Side-chain swaps in a nanobody against a Pseudoalteromonas protein

The target is a C-type lysozyme inhibitor domain-containing protein from Pseudoalteromonas.

Target sequence: MRVLVYFLLVGLIACSNNYQVSTINYKNLTKSQTFTLTSTCGDKVIAIKIEGYGNSTGSSVIHLMLNGEAYKSETLDGEFRFKWSGDWYSEKAIIRYIANSDSITNLTLSYRMECV

Starting nanobody, numbered sequentially along the chain: QVQLVESGGGLVQAGGSLRLSCAASGFTFSDYNMAWFRRAPGKEREFVAVILSERDPTFYTDSVKGRFTISRDHAKNTVSLQMNSLRPEDTAVYYCAAKDPDLWGLEGFAYWGQGTRVTVSA

Folding the sequences together gives this model.
Amino acid sequence: MRVLVYFLLVGLIACSNNYQVSTINYKNLTKSQTFTLTSTCGDKVIAIKIEGYGNSTGSSVIHLMLNGEAYKSETLDGEFRFKWSGDWYSEKAIIRYIANSDSITNLTLSYRMECV
Amino acid sequence: QVQLVESGGGLVQAGGSLRLSCAASGFTFSDYNMAWFRRAPGKEREFVAVILSERDPTFYTDSVKGRFTISRDHAKNTVSLQMNSLRPEDTAVYYCAAKDPDLWGLEGFAYWGQGTRVTVSA
């Protein structure tokens, strides 16, 4: 009884801090495309963390877009891993993958949005 | 000594415009996200607009999108809020605030001005 109650309280505290990781896998990307990341924790987003990893047979580019412009950018070449984090005040984040015409890319995106 | 000093508040009729200004000193201005908040009588302080330190992108609360524009002048260490098409519900004390970009959440707004009052009459 006490052990179960203690475990539930710890679990509730962790969950109530508005955090879940979402993971998206893309295999064999050969064309440019747009991915929309949506809120994982409700409607009042205050921060975002994005991690991307995978491999690409040639140089391609990925952008975190903000207000229609590239805000953060990374070149994807060979085995890659990148992290973006910062303030974010939108329930959506637009990711733009720009393919090199000769590249094949495997990409995993993991992200979380923190909410109030 | 960090200081944020707001100016430009006043009385305006609905449909009018005001420009708020915030003079900042005592920290490296370009490293901080700068924001405007407001507190209406009897209500909690609410976020209005923010301009981020990295490349000056902006976010707005929904009720002011398309009417308010946040901007900053790195040479003068000022952040401004151009308020157009004002409505009576925009009546509030407006506060300038500075947020360290390396901190998350509302805890990162470490510095606050004294506020400037905006009153929008019907």

All structures and outcomes here are computed predictions, and none comes from an assay.

The first mutant carries E54I in the binder's CDR2. The starting design cannot be placed reliably on the target, so Glu54 has no assignable partners. The mutant ranks lower, and the start remains the incumbent, the best design so far. Its placement is also uncertain, leaving no contacts to explain the drop.

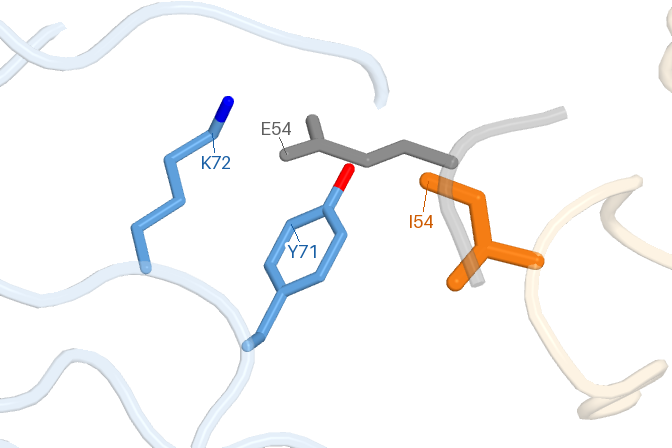
E54I near target Tyr71 and Lys72, with the old side chain gray, the new one orange and target residues blue. In every panel, a dashed line is a polar contact in that particular model; some don't hold up in repeat predictions, and the text doesn't count them.

P57K/G108D changes binder Pro57 in CDR2 and Gly108 in CDR3, neither of which has defined contacts. This mutant ranks far higher and becomes the incumbent. The binder now settles into a clear position, with Lys57 against target Leu66 and Tyr71, while Asp108 finds no lasting partner. Lysine's long hydrocarbon stem may suit that nonpolar patch, although the pair does not show which swap is responsible.

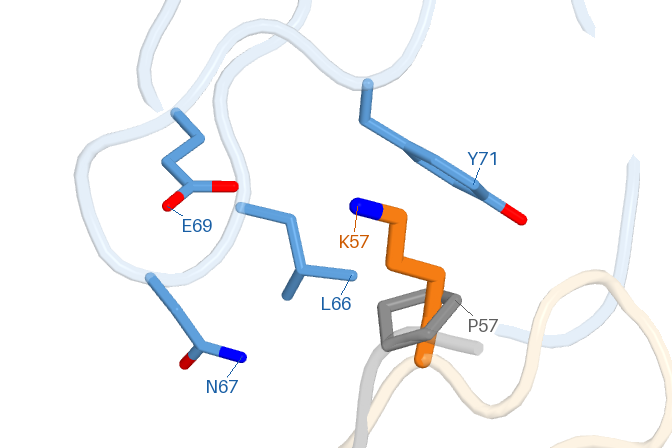
P57K with target Leu66, Asn67, Glu69 and Tyr71.

N33K/E54Q alters two polar residues. Binder Asn33, in CDR1, hydrogen-bonds to target Asp87, while Glu54 lies against target Tyr71, hydrogen-bonds to it and forms a salt bridge with target Lys72. The pair ranks far lower. No reliable complex is predicted, perhaps because lysine is too long for the first site, glutamine lacks the charge for the second, or both.

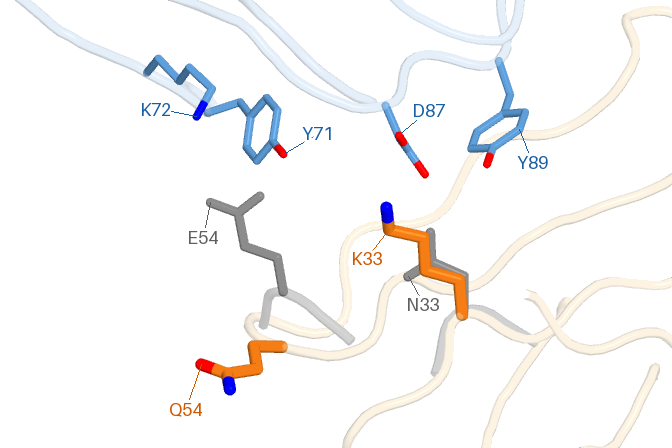
N33K/E54Q laid onto the incumbent's pose, with target Tyr71, Lys72, Asp87 and Tyr89.

N33R replaces only the binder asparagine that bonds to target Asp87. It ranks far lower, and the binder's position becomes uncertain. Arginine beside aspartate looks attractive on charge alone, but the site probably needs a short polar group that fits the available space.

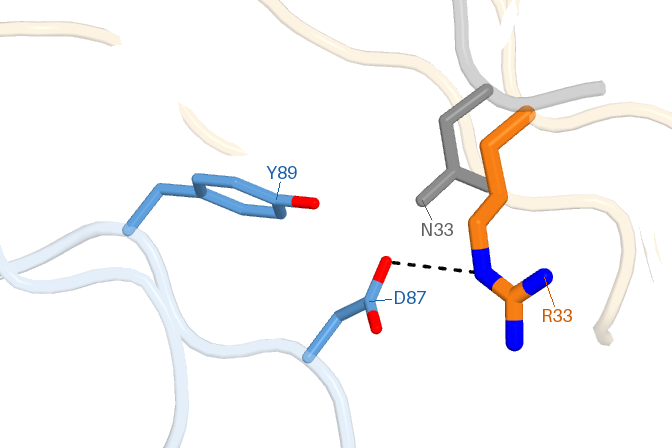
N33R beside target Asp87 and Tyr89.

Next comes F59Y/G105P. Binder Phe59, in CDR2, nestles among target Leu66, Trp88, Tyr89 and Ser90, and Gly105, in CDR3, grazes target Ile46 and Glu114. The result ranks far lower, with no dependable placement. An added hydroxyl may be hard to bury in that largely nonpolar site, or proline may forbid a loop shape that glycine allows.

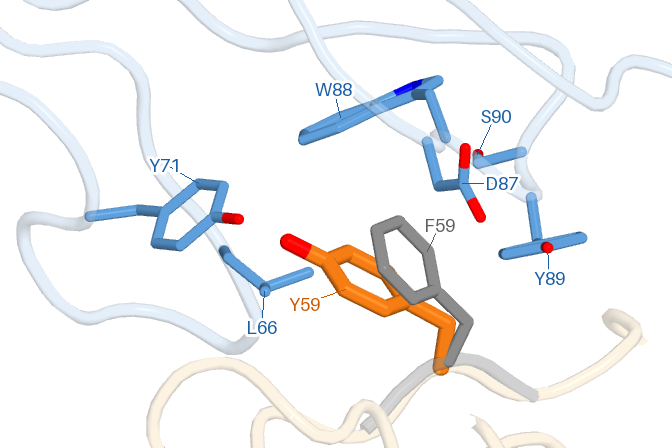
F59Y laid onto the incumbent's pose, with target Leu66, Trp88, Tyr89 and Ser90.

In N33F/F109Y, the binder residues replaced are Asn33, the partner of target Asp87, and Phe109 of CDR3, which rests on target Tyr89. This mutant also ranks far lower and yields no trustworthy complex. Phenylalanine cannot supply asparagine's hydrogen bond, which is a plausible cause, though the new hydroxyl at position 109 may contribute.

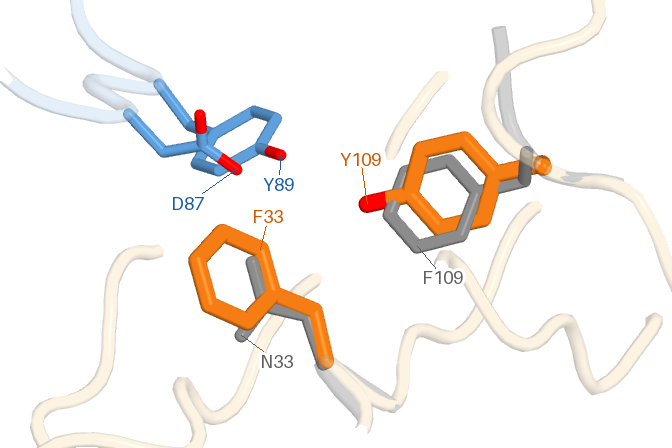
N33F/F109Y laid onto the incumbent's pose, with target Asp87 and Tyr89.

E54F/W104L changes binder Glu54, which engages target Tyr71 and Lys72, and Trp104 of CDR3, which covers target Ala47 and Gly86 and hydrogen-bonds to the latter's backbone. The mutant ranks far below the incumbent, and its orientation is unresolved. Either swap could be to blame, since phenylalanine cannot form the salt bridge and leucine lacks tryptophan's broad ring and side-chain donor.

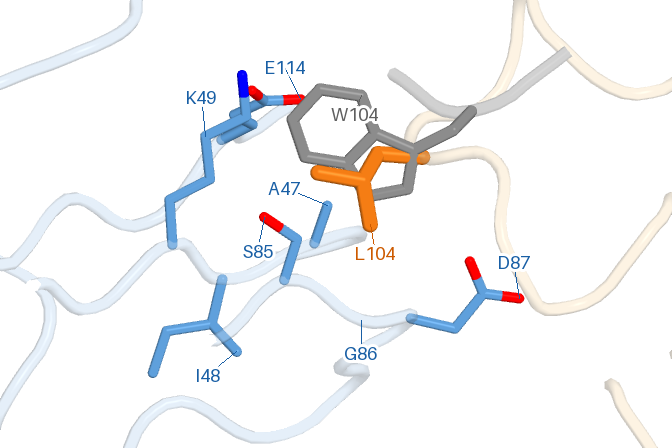
W104L with target residues including Ala47, Lys49, Ser85 and Gly86.

K57R/P101M exchanges binder Lys57, on target Leu66 and Tyr71, and Pro101 of CDR3, which brushes target Asp87. It ranks lower. Arg57 keeps the packing and adds a salt bridge to target Glu69, while Met101 makes no persistent contact. Binder Trp104 and Gly105 gain contacts with target Ser85 and Asp87, respectively, but binder Arg55 no longer lies against target Tyr71. That loss, or a loop loosened without proline, may outweigh the gains.

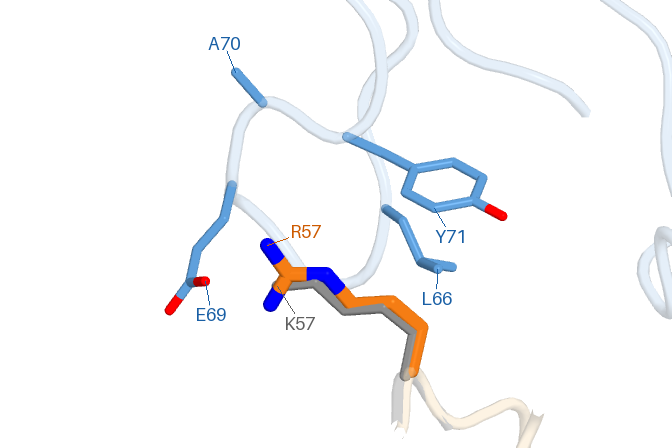
K57R, with the old binder laid onto the new pose, near target Leu66, Glu69, Ala70 and Tyr71.

R55E reverses the charge of binder Arg55, a CDR2 residue that leans on target Tyr71 and hydrogen-bonds to its backbone. A lower rank follows. Glu55 holds no stable contact, probably because it is shorter and its side chain cannot donate a hydrogen bond.

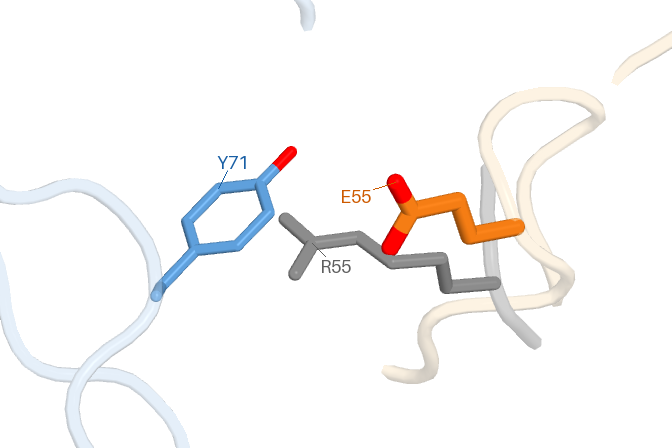
R55E beside target Tyr71.

V50A/L52T changes Val50 and Leu52 in the binder's CDR2, both of which press against target Tyr89. The pair ranks far lower, and the prediction no longer settles on a complex. Smaller or more polar side chains likely leave the tyrosine ring poorly covered, though the two effects cannot be separated.

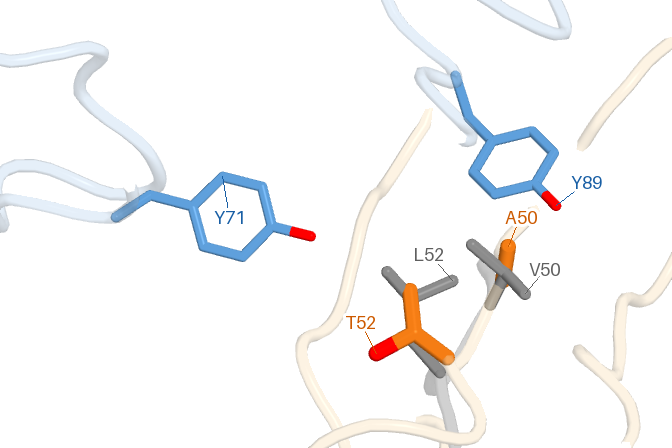
V50A/L52T with target Tyr71 and Tyr89.

D102S/E107R lies in the binder's CDR3, where Asp102 has no regular partner and Glu107 only skims target Ile46. This mutant ranks higher, and both swaps pass into the incumbent. Ser102 stays free of the target, whereas Arg107 lies against target Ile46 and forms a salt bridge with target Glu114. Complementary charge is the likelier explanation, but a contribution from Ser102 cannot be excluded.

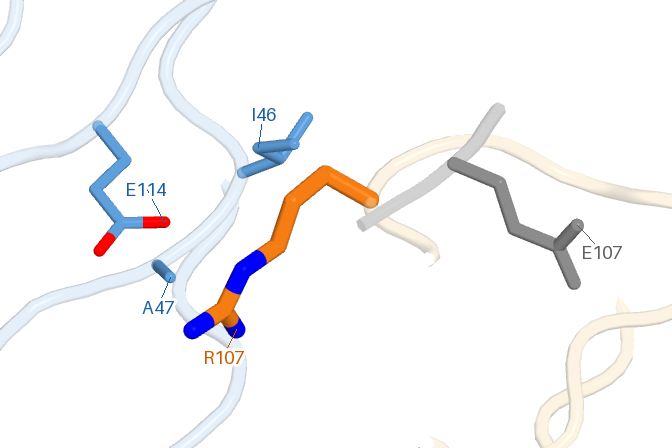
E107R with target Ile46, Ala47 and Glu114.

R55G/P101V replaces binder Arg55, on target Tyr71, and Pro101, at the edge of target Asp87. It ranks lower than the new incumbent. Neither new residue keeps hold of the target, although binder Trp104 gains packing against target Lys49, Ser85 and Gly86. Losing the arginine contacts probably costs something, as R55E suggests.

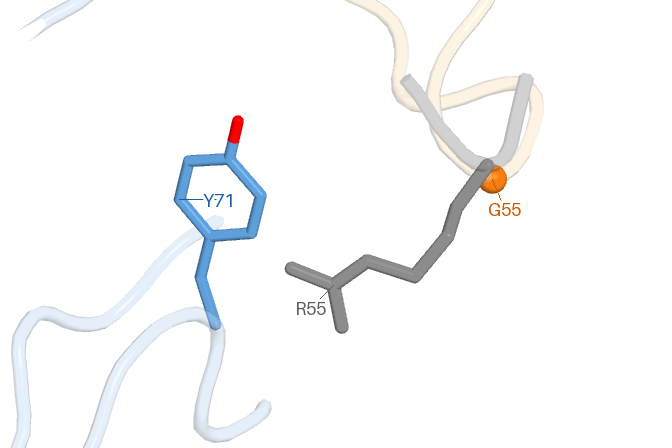
R55G beside target Tyr71.

P101K changes only the binder proline that lightly touches target Asp87. The mutant ranks lower. Lys101 does not pair with the aspartate, and the salt bridge from binder Glu44 to target Lys44 disappears, while binder Trp104 gains the same contacts as in the previous mutant. Every mutant lacking Pro101 has dropped, suggesting that its ring helps shape CDR3.

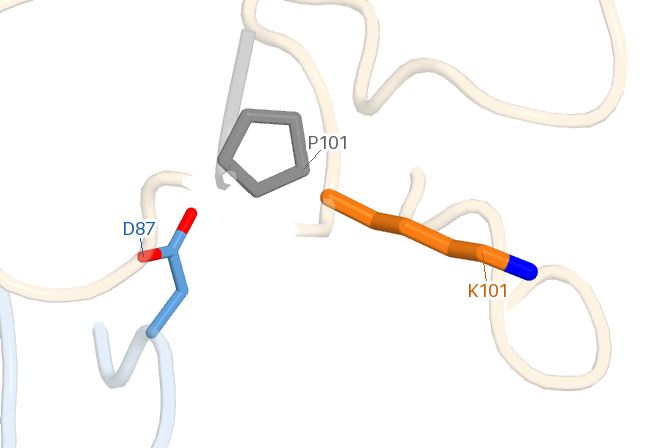
P101K beside target Asp87.

L52I substitutes an isomer for binder Leu52, which sits against target Tyr89. It ranks higher and takes over as the incumbent. Ile52 retains that contact and also reaches target Asp87, so branching closer to the backbone seems to fill this space better.

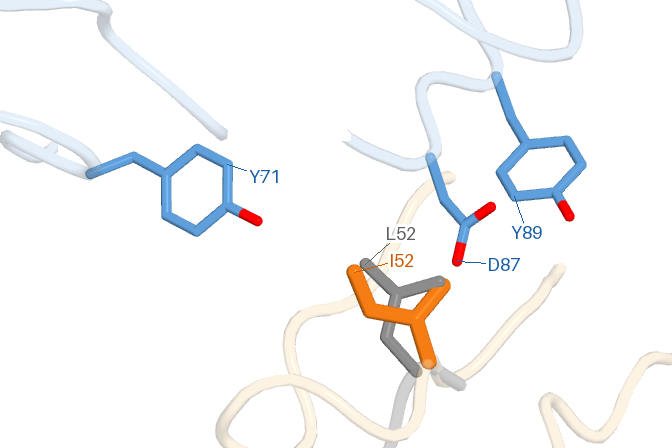
L52I with target Tyr71, Asp87 and Tyr89.

F59P replaces binder Phe59, which now contacts target Leu66, Trp88 and Tyr89. This mutant ranks far lower and cannot be positioned with confidence. Proline probably leaves the aromatic site unfilled, and it may also distort the backbone.

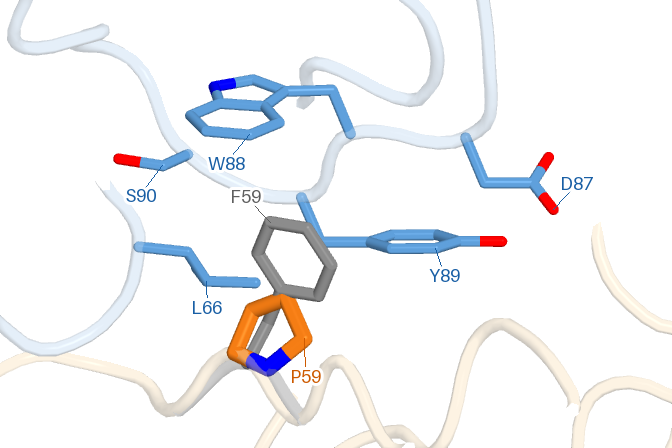
F59P laid onto the incumbent's pose, with target Leu66, Asp87, Trp88, Tyr89 and Ser90.

I52L/K57P restores two starting residues in place of binder Ile52, on target Asp87 and Tyr89, and Lys57, on target Leu66 and Tyr71. The combination ranks far lower. Leu52 keeps only Tyr89, and Pro57 touches both of lysine's partners. Binder Glu54 loses its hydrogen bond to target Tyr71, while binder Arg55, Phe59 and Lys99 gain contacts. Because the drop is larger than the gain from L52I alone, Pro57 probably shares the blame, perhaps by constraining CDR2.

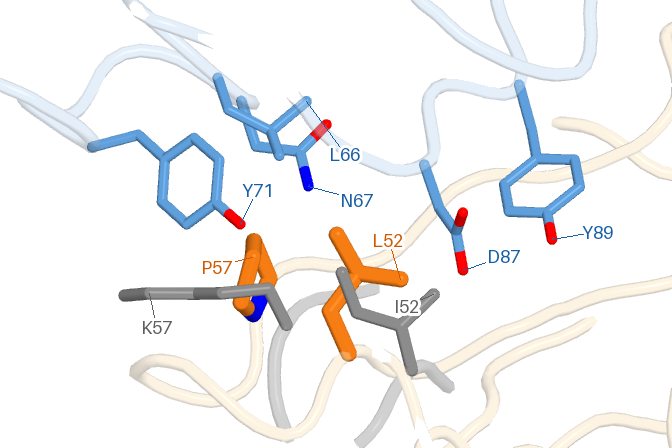
I52L/K57P with target Leu66, Asn67, Tyr71, Asp87 and Tyr89.

The best design overall carries L52I/P57K/D102S/E107R/G108D. It ranks far higher than the start and has a confidently predicted interface.

Its sequence is: QVQLVESGGGLVQAGGSLRLSCAASGFTFSDYNMAWFRRAPGKEREFVAVIISERDKTFYTDSVKGRFTISRDHAKNTVSLQMNSLRPEDTAVYYCAAKDPSLWGLRDFAYWGQGTRVTVSA

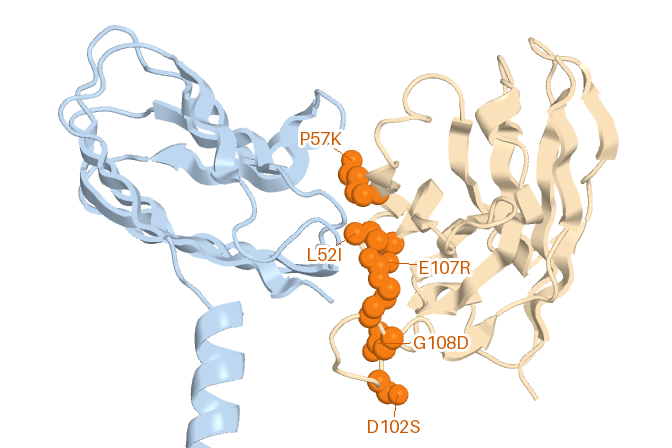
The final complex, with the target pale blue, the binder pale orange and side chains that differ from the start as orange spheres.

The predictions favor a binder that surrounds target Tyr89 with nonpolar side chains: framework Phe47, together with Val50, Ile52, Phe59 and Phe109. Binder Phe59 also reaches target Leu66 and Trp88. Beside this cluster, target Asp87 takes a hydrogen bond from the binder's compact Asn33 and a salt bridge from its Lys99.

Around target Tyr71, the favored binder residues are Glu54, which also pairs with target Lys72, and the long side chains of Arg55 and Lys57, while binder Thr58 hydrogen-bonds to target Asn67. A positive residue at binder position 107 may help near target Glu114, although it is tested only in a pair and its salt bridge is not among the final design's main contacts.

The predictions disfavor large residues at binder position 33, loss of Arg55 or Pro101, and proline at 59 and probably 57. Less certainly, they argue against trimming the nonpolar cluster, adding hydroxyls to its rings, or replacing binder Glu54 or Trp104. Across these mutants, a complementary charge appears to help only where the side chain also fits.